The target is an ABM domain-containing protein from an Acidobacteriota bacterium. The binder, a helical miniprotein of 72 residues, addresses a site formed mainly by two helical stretches of the target.

Target sequence: MPIYQTGGYRVKPDAVEKVKQAIQVFVKYVQENEPGTKMYLAWQEKSDPTRFNHLFIFENEAAQARHGGSAAVKQFESVYSPELAGGEVVFTDYEMIAGKPTEQQWLKKAASGS

Starting binder sequence: SAEFDSPEAQAAILESVEIAIDMIDSGEYSREDQFELLALGEDILDQFADPDSPDAQRLARRLAAIRARLNQ

Modelled complex:
Amino acid sequence: MPIYQTGGYRVKPDAVEKVKQAIQVFVKYVQENEPGTKMYLAWQEKSDPTRFNHLFIFENEAAQARHGGSAAVKQFESVYSPELAGGEVVFTDYEMIAGKPTEQQWLKKAASGS
Amino acid sequence: SAEFDSPEAQAAILESVEIAIDMIDSGEYSREDQFELLALGEDILDQFADPDSPDAQRLARRLAAIRARLNQ
């Protein structure tokens, strides 16, 4: 079953640029190494640049577990976790009601980075 | 790329590599995870670091030594 999830957090103002660089590095790893992660978007709020939201589509629970259990995600967490301001990352699970691209189009995307 | 050219971006890139090395050296990760962290550190340096930076060159030598050790 596909997994639709977000992870939201805020960072210290003086760490914003460091965290943005770490996000770019980690997302490139996902692009190259996680064919089961069908969507990964990382967004910074325009009205509050200290706030970030990551949006994920995993093709199934095994893909989610590969992502969450990877040494790469643990390394990424070690970069940003000391910089969190106001609490831990909030993860929220969703069901897709509708999309453009459609759910089927997301799930049929070819593996990238191989 | 140009987005990684600033001194601040380069410092963050090198810090990410050092964190991967520290995780390897911590003894807290399996051999398989240590190889993953090593590959990650190598990829970060190769793709994002300034190859003429003495600090990047020093970290590359540290990664090479780790790879030799893990391949024993």

One stretch includes target Lys18, Gln21, Val25, Lys28 and Tyr29, and the other includes Ala71, Lys74, Gln75 and Val79. All structures and outcomes here are computed estimates that await experimental testing. Each trial alters the parent, meaning the best design so far, and is compared with it.

## Trial 1: Position 43

What happens on changing aspartate 43 to phenylalanine in the binder's second helix? The substitution is expected to help. Asp43 has no steady contact with the target, whereas Phe43 rests against target Lys28, Tyr29 and Glu32. Elsewhere, binder Asp33 trades its contact with target Ala71 for a salt bridge to Lys74, and binder Glu36 loses hydrogen bonds to target Tyr29 and the Ala72 backbone. The surface covered by the ring probably outweighs those losses. Phe43 joins the parent.

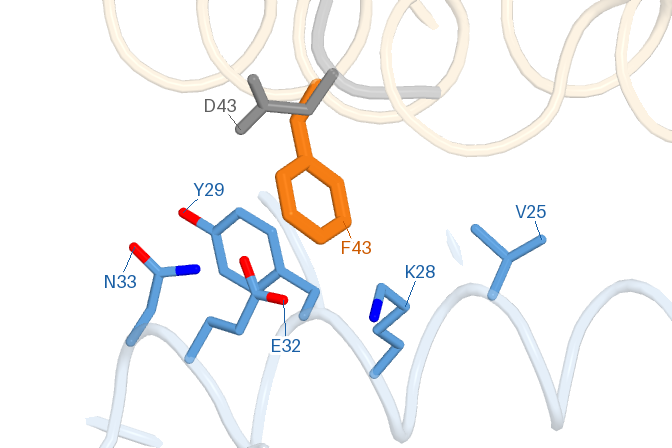
Aspartate 43 to phenylalanine, with the old side chain gray, the new one orange, and target residues including Lys28, Tyr29 and Glu32 blue. Each close-up shows one of several predicted models, with close polar atoms joined by dashes; the text follows the consensus of the predictions, so the two can differ.

## Trial 2: Position 3

Does changing glutamate 3 to lysine in the binder's opening loop matter? It is predicted to be harmless, with no gain either. Glu3 hydrogen-bonds to target Gln24, while Lys3 only grazes Gln21 and Gln24, which suggests that the bond is dispensable. The parent keeps Glu3.

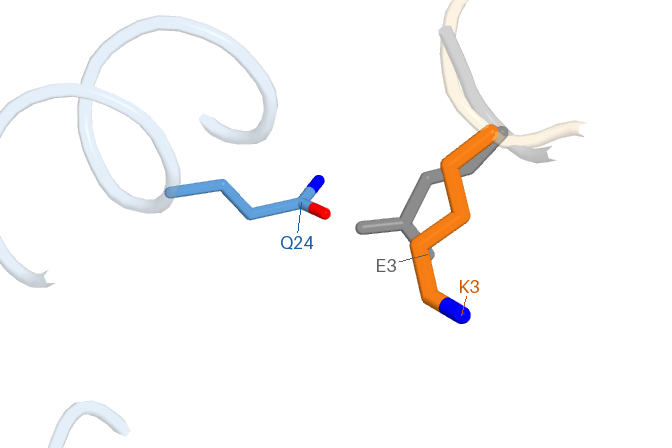
Glutamate 3 to lysine, beside target Gln24.

## Trial 3: Position 16

How does serine 16 to methionine, in the binder's first helix, fare? It brings a large predicted gain. The backbone hydrogen bond with target Gln75 remains, and the longer side chain now reaches target Gln21, Ala22 and Val25. Flexible, nonpolar methionine likely fills space that serine leaves empty. Met16 is carried forward.

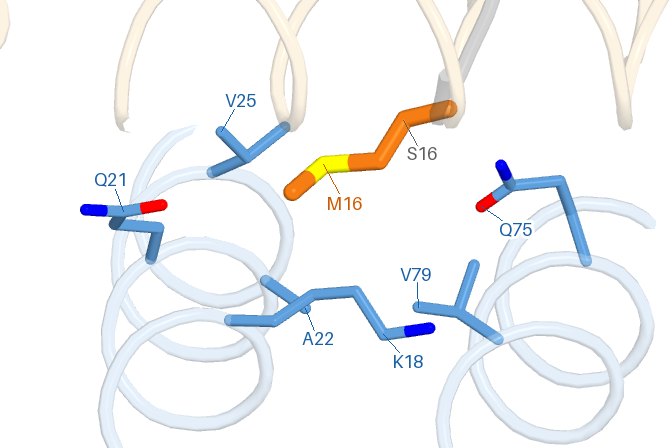
Serine 16 to methionine, with target Gln21, Ala22, Val25 and Gln75.

## Trial 4: Position 35

What comes of phenylalanine 35 to tryptophan in the binder's second helix? The prediction is essentially unchanged. Neither ring makes lasting contact with the target, so the extra bulk apparently has nothing to engage. Phe35 stays.

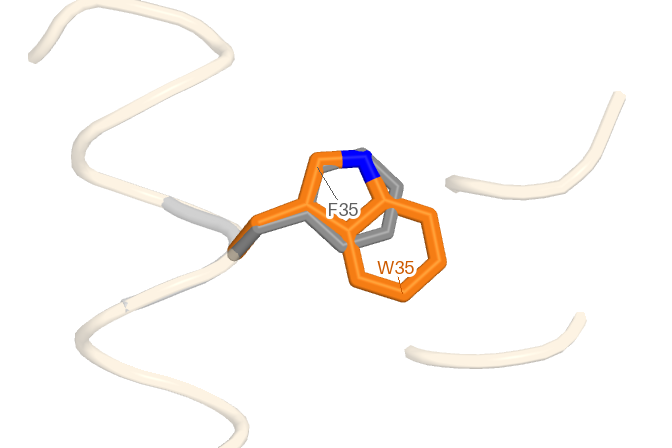
Phenylalanine 35 to tryptophan, with no target residue close enough to draw.

## Trial 5: Positions 3 and 8

What if glutamate 3 to aspartate, in the binder's opening loop, is paired with glutamate 8 to valine in its first helix? The pair underperforms in silico. The shorter Asp3 loses the hydrogen bond to target Gln24 and only brushes Gln21. Val8 loses the faint contact that Glu8 has with target Gln21.

Neither substitution is tested alone, and the Gln24 bond goes without penalty in trial 2, so the contacts leave the cause unclear. Neither is kept.

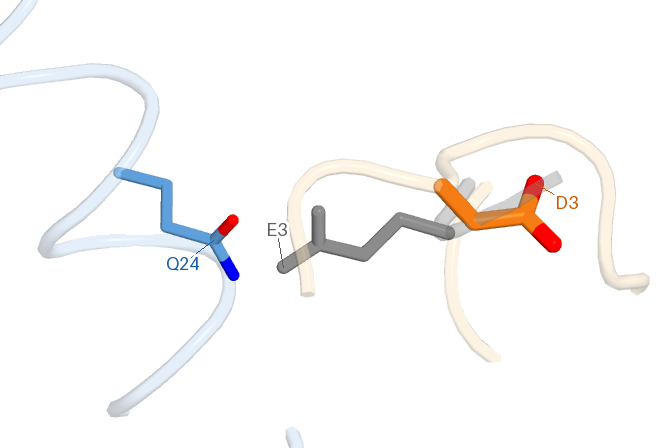
Glutamate 3 to aspartate, near target Gln24.

## Trial 6: Position 40

How does the binder respond to leucine 40 to alanine in its second helix? This is expected to hurt a great deal. Leu40 lies against target Tyr29, Ala72 and Gln75, bridging both stretches of the site. Alanine holds none of these contacts, and binder Leu37 also loses target Gln75. A lone methyl group probably leaves a hollow in the middle of the interface. The parent is unchanged.

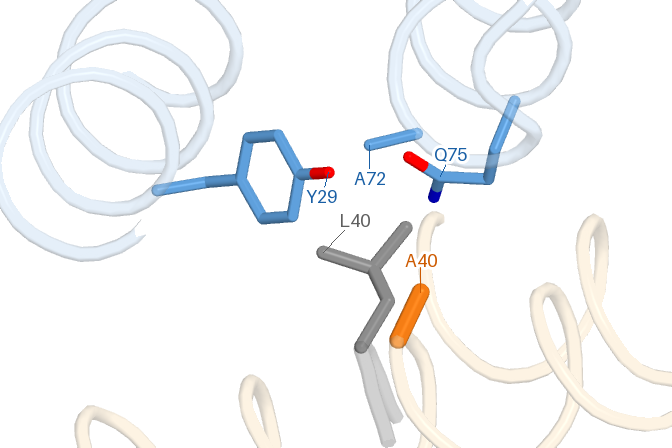
Leucine 40 to alanine, facing target Tyr29, Ala72 and Gln75.

## Trial 7: Position 36

What does glutamate 36 to tyrosine do in the binder's second helix? The result is a large predicted loss. Glu36 fits against target Ser70 and Ala71 and hydrogen-bonds to the Ala71 backbone, while Tyr36 scarcely meets Ala71. Binder Tyr29 and Leu37 also lose contact with target Lys74 and Gln75, respectively, although the first helix gains contacts elsewhere. The bulky ring seems unable to replace a carboxylate suited to this piece of backbone. Glu36 is retained.

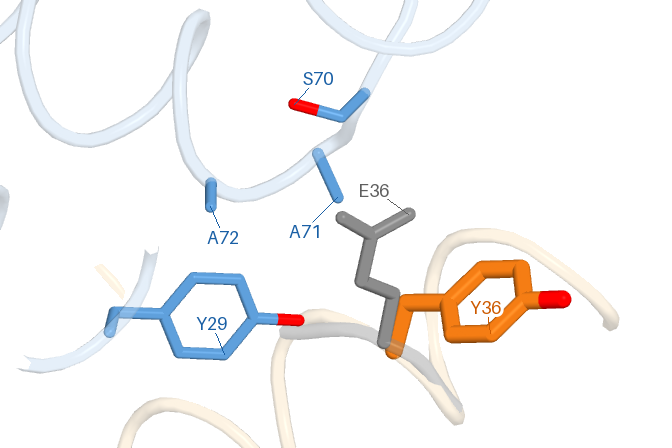
Glutamate 36 to tyrosine, with target Ser70, Ala71 and Ala72.

## Trial 8: Position 48

What is the effect of phenylalanine 48 to isoleucine, farther along the same binder helix? It is predicted to be harmful. Phe48 leans on target Val25 and Lys28, but Ile48 finds no steady partner. Binder Phe4 picks up both target residues, while it and Met16 lose target Gln21. Isoleucine is also nonpolar, so its shorter reach is a plausible cause. The parent keeps Phe48.

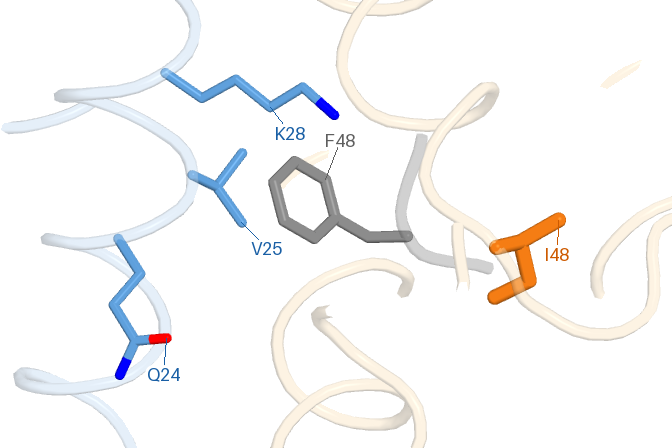
Phenylalanine 48 to isoleucine, near target Gln24, Val25 and Lys28.

## Trial 9: Position 35

Does phenylalanine 35 to glutamate, in the binder's second helix, make a difference? The variant performs about like the parent in silico. Glutamate has no more steady contact with the target than phenylalanine does. Tolerance of both a charge and a larger ring suggests a position outside the interface. The substitution is not adopted.

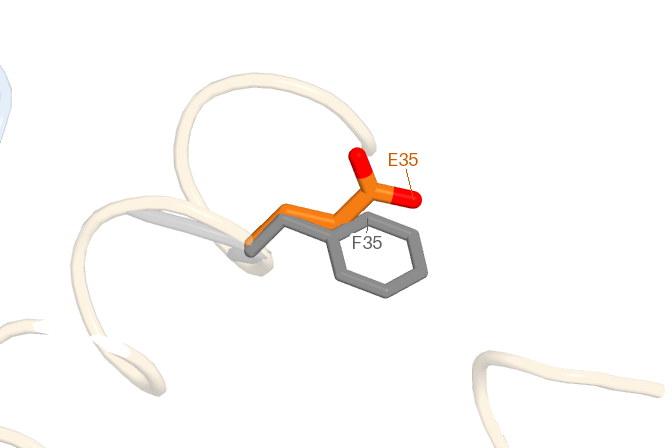
Phenylalanine 35 to glutamate, with no target residue near enough to show.

## Trial 10: Positions 14 and 40

How do leucine 14 to histidine in the binder's first helix and leucine 40 to isoleucine in its second fare together? The pair outperforms the parent in silico. Position 14 has no steady target contact before or after. Ile40 keeps leucine's contacts with target Tyr29, Ala72 and Gln75 and adds Ala71.

Isoleucine's branching may fit this patch better, but histidine could also matter through the binder's own structure, and the trial cannot separate them. Both substitutions enter the parent.

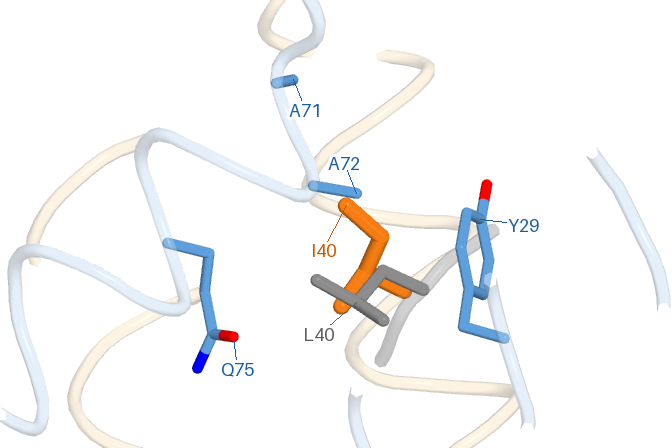
Leucine 40 to isoleucine, among target Tyr29, Ala71, Ala72 and Gln75.

## Trial 11: Position 37

What follows from leucine 37 to lysine in the binder's second helix? The substitution is predicted to be very harmful. Leu37 sits against target Ala71 and Gln75, whereas Lys37 only skims target Lys74. Binder Met16, Met23 and Tyr29 lose contacts too. The likely cost is the loss of snug nonpolar packing, perhaps compounded by neighboring positive charges. Leu37 stays.

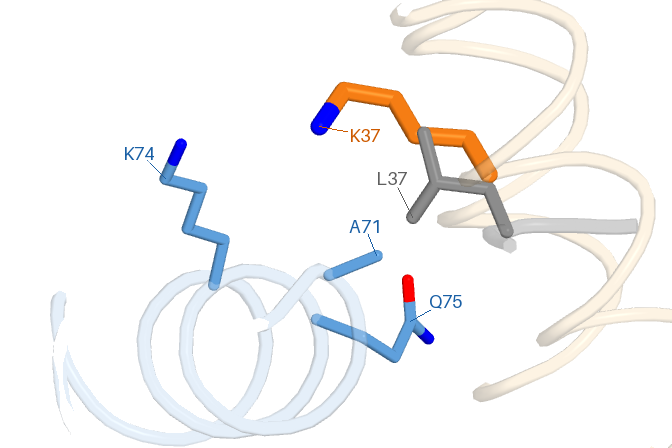
Leucine 37 to lysine, with target Ala71, Lys74 and Gln75.

## Trial 12: Position 15

What about glutamate 15 to leucine in the binder's first helix? This one is expected to hurt. Glu15 lies along target Lys18 and forms a salt bridge with it, while uncharged Leu15 hardly reaches that lysine. The charge pairing appears to be what this position contributes, and the parent retains Glu15.

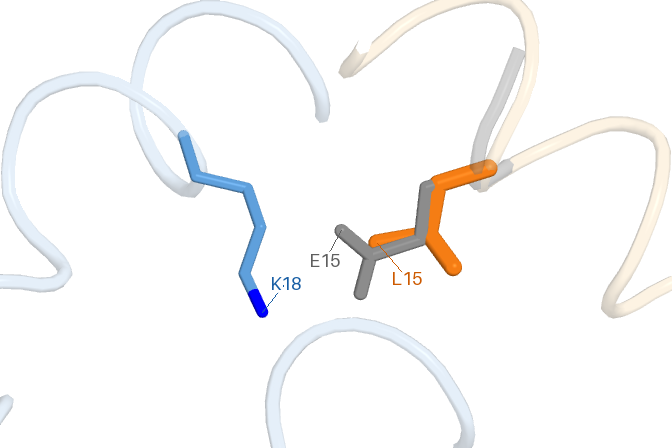
Glutamate 15 to leucine, beside target Lys18.

## Trial 13: Position 48

How does phenylalanine 48 to lysine, in the binder's second helix, compare with the parent? It is predicted to be harmless, leaving the two about level. Lys48 keeps the contact with target Val25, gives up Lys28, and hydrogen-bonds to target Gln21 and Gln24. Unlike isoleucine, lysine seems long enough to reach the surface, and its polar bonds may compensate for the missing ring. Phe48 remains.

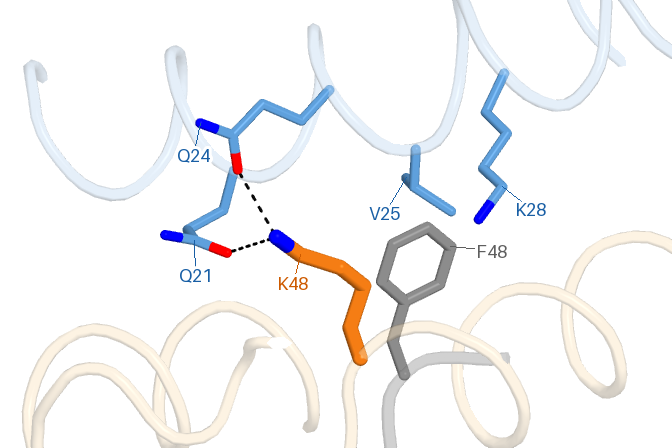
Phenylalanine 48 to lysine, with target Gln21, Gln24, Val25 and Lys28.

## Trial 14: Position 37

What happens with leucine 37 to tryptophan in the binder's second helix? The variant underperforms badly in silico. Trp37 keeps target Gln75 but exchanges Ala71 for Lys74. Meanwhile, binder Met23 loses target Lys74 and Gln75, and binder Met16 loses target Val79. The large ring probably crowds out neighboring contacts. Together with the lysine result, this points to a need for both moderate size and nonpolar character. Leu37 is kept.

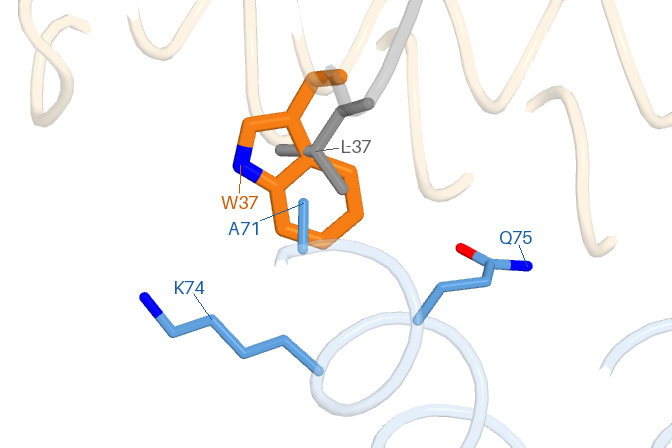
Leucine 37 to tryptophan, facing target Ala71, Lys74 and Gln75.

## Trial 15: Position 16

What does changing methionine 16 to serine, the starting residue, do in the binder's first helix? It gives a large predicted loss. The backbone hydrogen bond with target Gln75 survives, but this position's contacts with target Gln21, Ala22, Val25 and Val79 disappear. As in trial 3, the benefit seems to come from the methionine side chain. The parent keeps Met16.

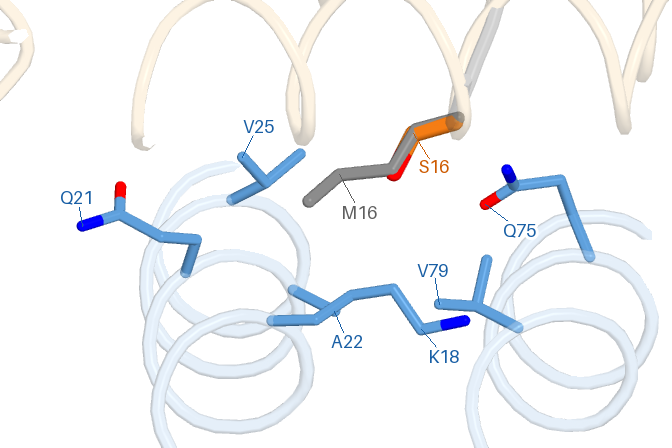
Methionine 16 to serine, with target Gln21, Ala22, Val25, Gln75 and Val79.

## Trial 16: Position 43

How does phenylalanine 43 to tyrosine play out in the binder's second helix? The added hydroxyl is expected to hurt. Tyr43 still meets target Tyr29 and Glu32 and gains a hydrogen bond to Glu32, but it loses Lys28. Binder Gln47 swaps its packing against target Lys28 for a hydrogen bond, and binder Glu36 loses its bond to the target Ala71 backbone. The new hydrogen bonds, which compete with water, may not repay these losses. Phe43 stays.

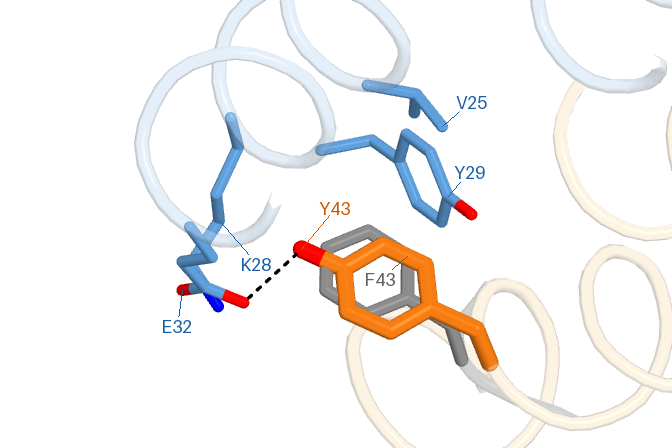
Phenylalanine 43 to tyrosine, near target Lys28, Tyr29 and Glu32.

## The resulting design

The best design combines leucine 14 to histidine, serine 16 to methionine, leucine 40 to isoleucine and aspartate 43 to phenylalanine. It far outperforms the starting binder in silico, and its interface is predicted with confidence.

Final binder sequence: SAEFDSPEAQAAIHEMVEIAIDMIDSGEYSREDQFELLAIGEFILDQFADPDSPDAQRLARRLAAIRARLNQ

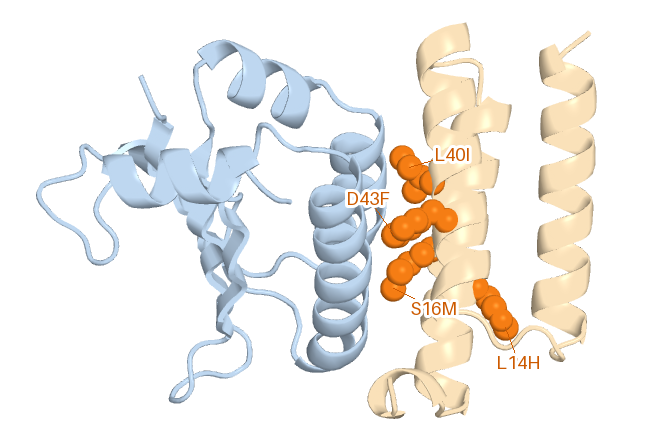
The final complex, with the target pale blue, the binder pale orange, and side chains that differ from the start as orange spheres.

## What this target wants

The predictions favor well-fitted nonpolar side chains at binder positions 16, 37, 40 and 43. Methionine at 16 spans target Gln21, Ala22, Val25 and Val79, and leucine at 37 covers target Ala71 and Gln75. Isoleucine or leucine at 40 links the two stretches of the site, while phenylalanine at 43 lies against target Lys28, Tyr29 and Glu32.

Around this core, they favor glutamate at binder position 15 to pair with target Lys18, and glutamate at 36 to bond with the target Ala71 backbone. Binder position 48 appears to need reach, which either phenylalanine or lysine supplies. Position 35 tolerates both replacements tried, and position 3 accepts lysine.

The predictions argue against small side chains at 16 or 40, lysine or tryptophan at 37, tyrosine at 36 or 43, leucine at 15 and isoleucine at 48. Added bulk is expected to help where it reaches uncovered target surface and leaves the important neighboring contacts in place.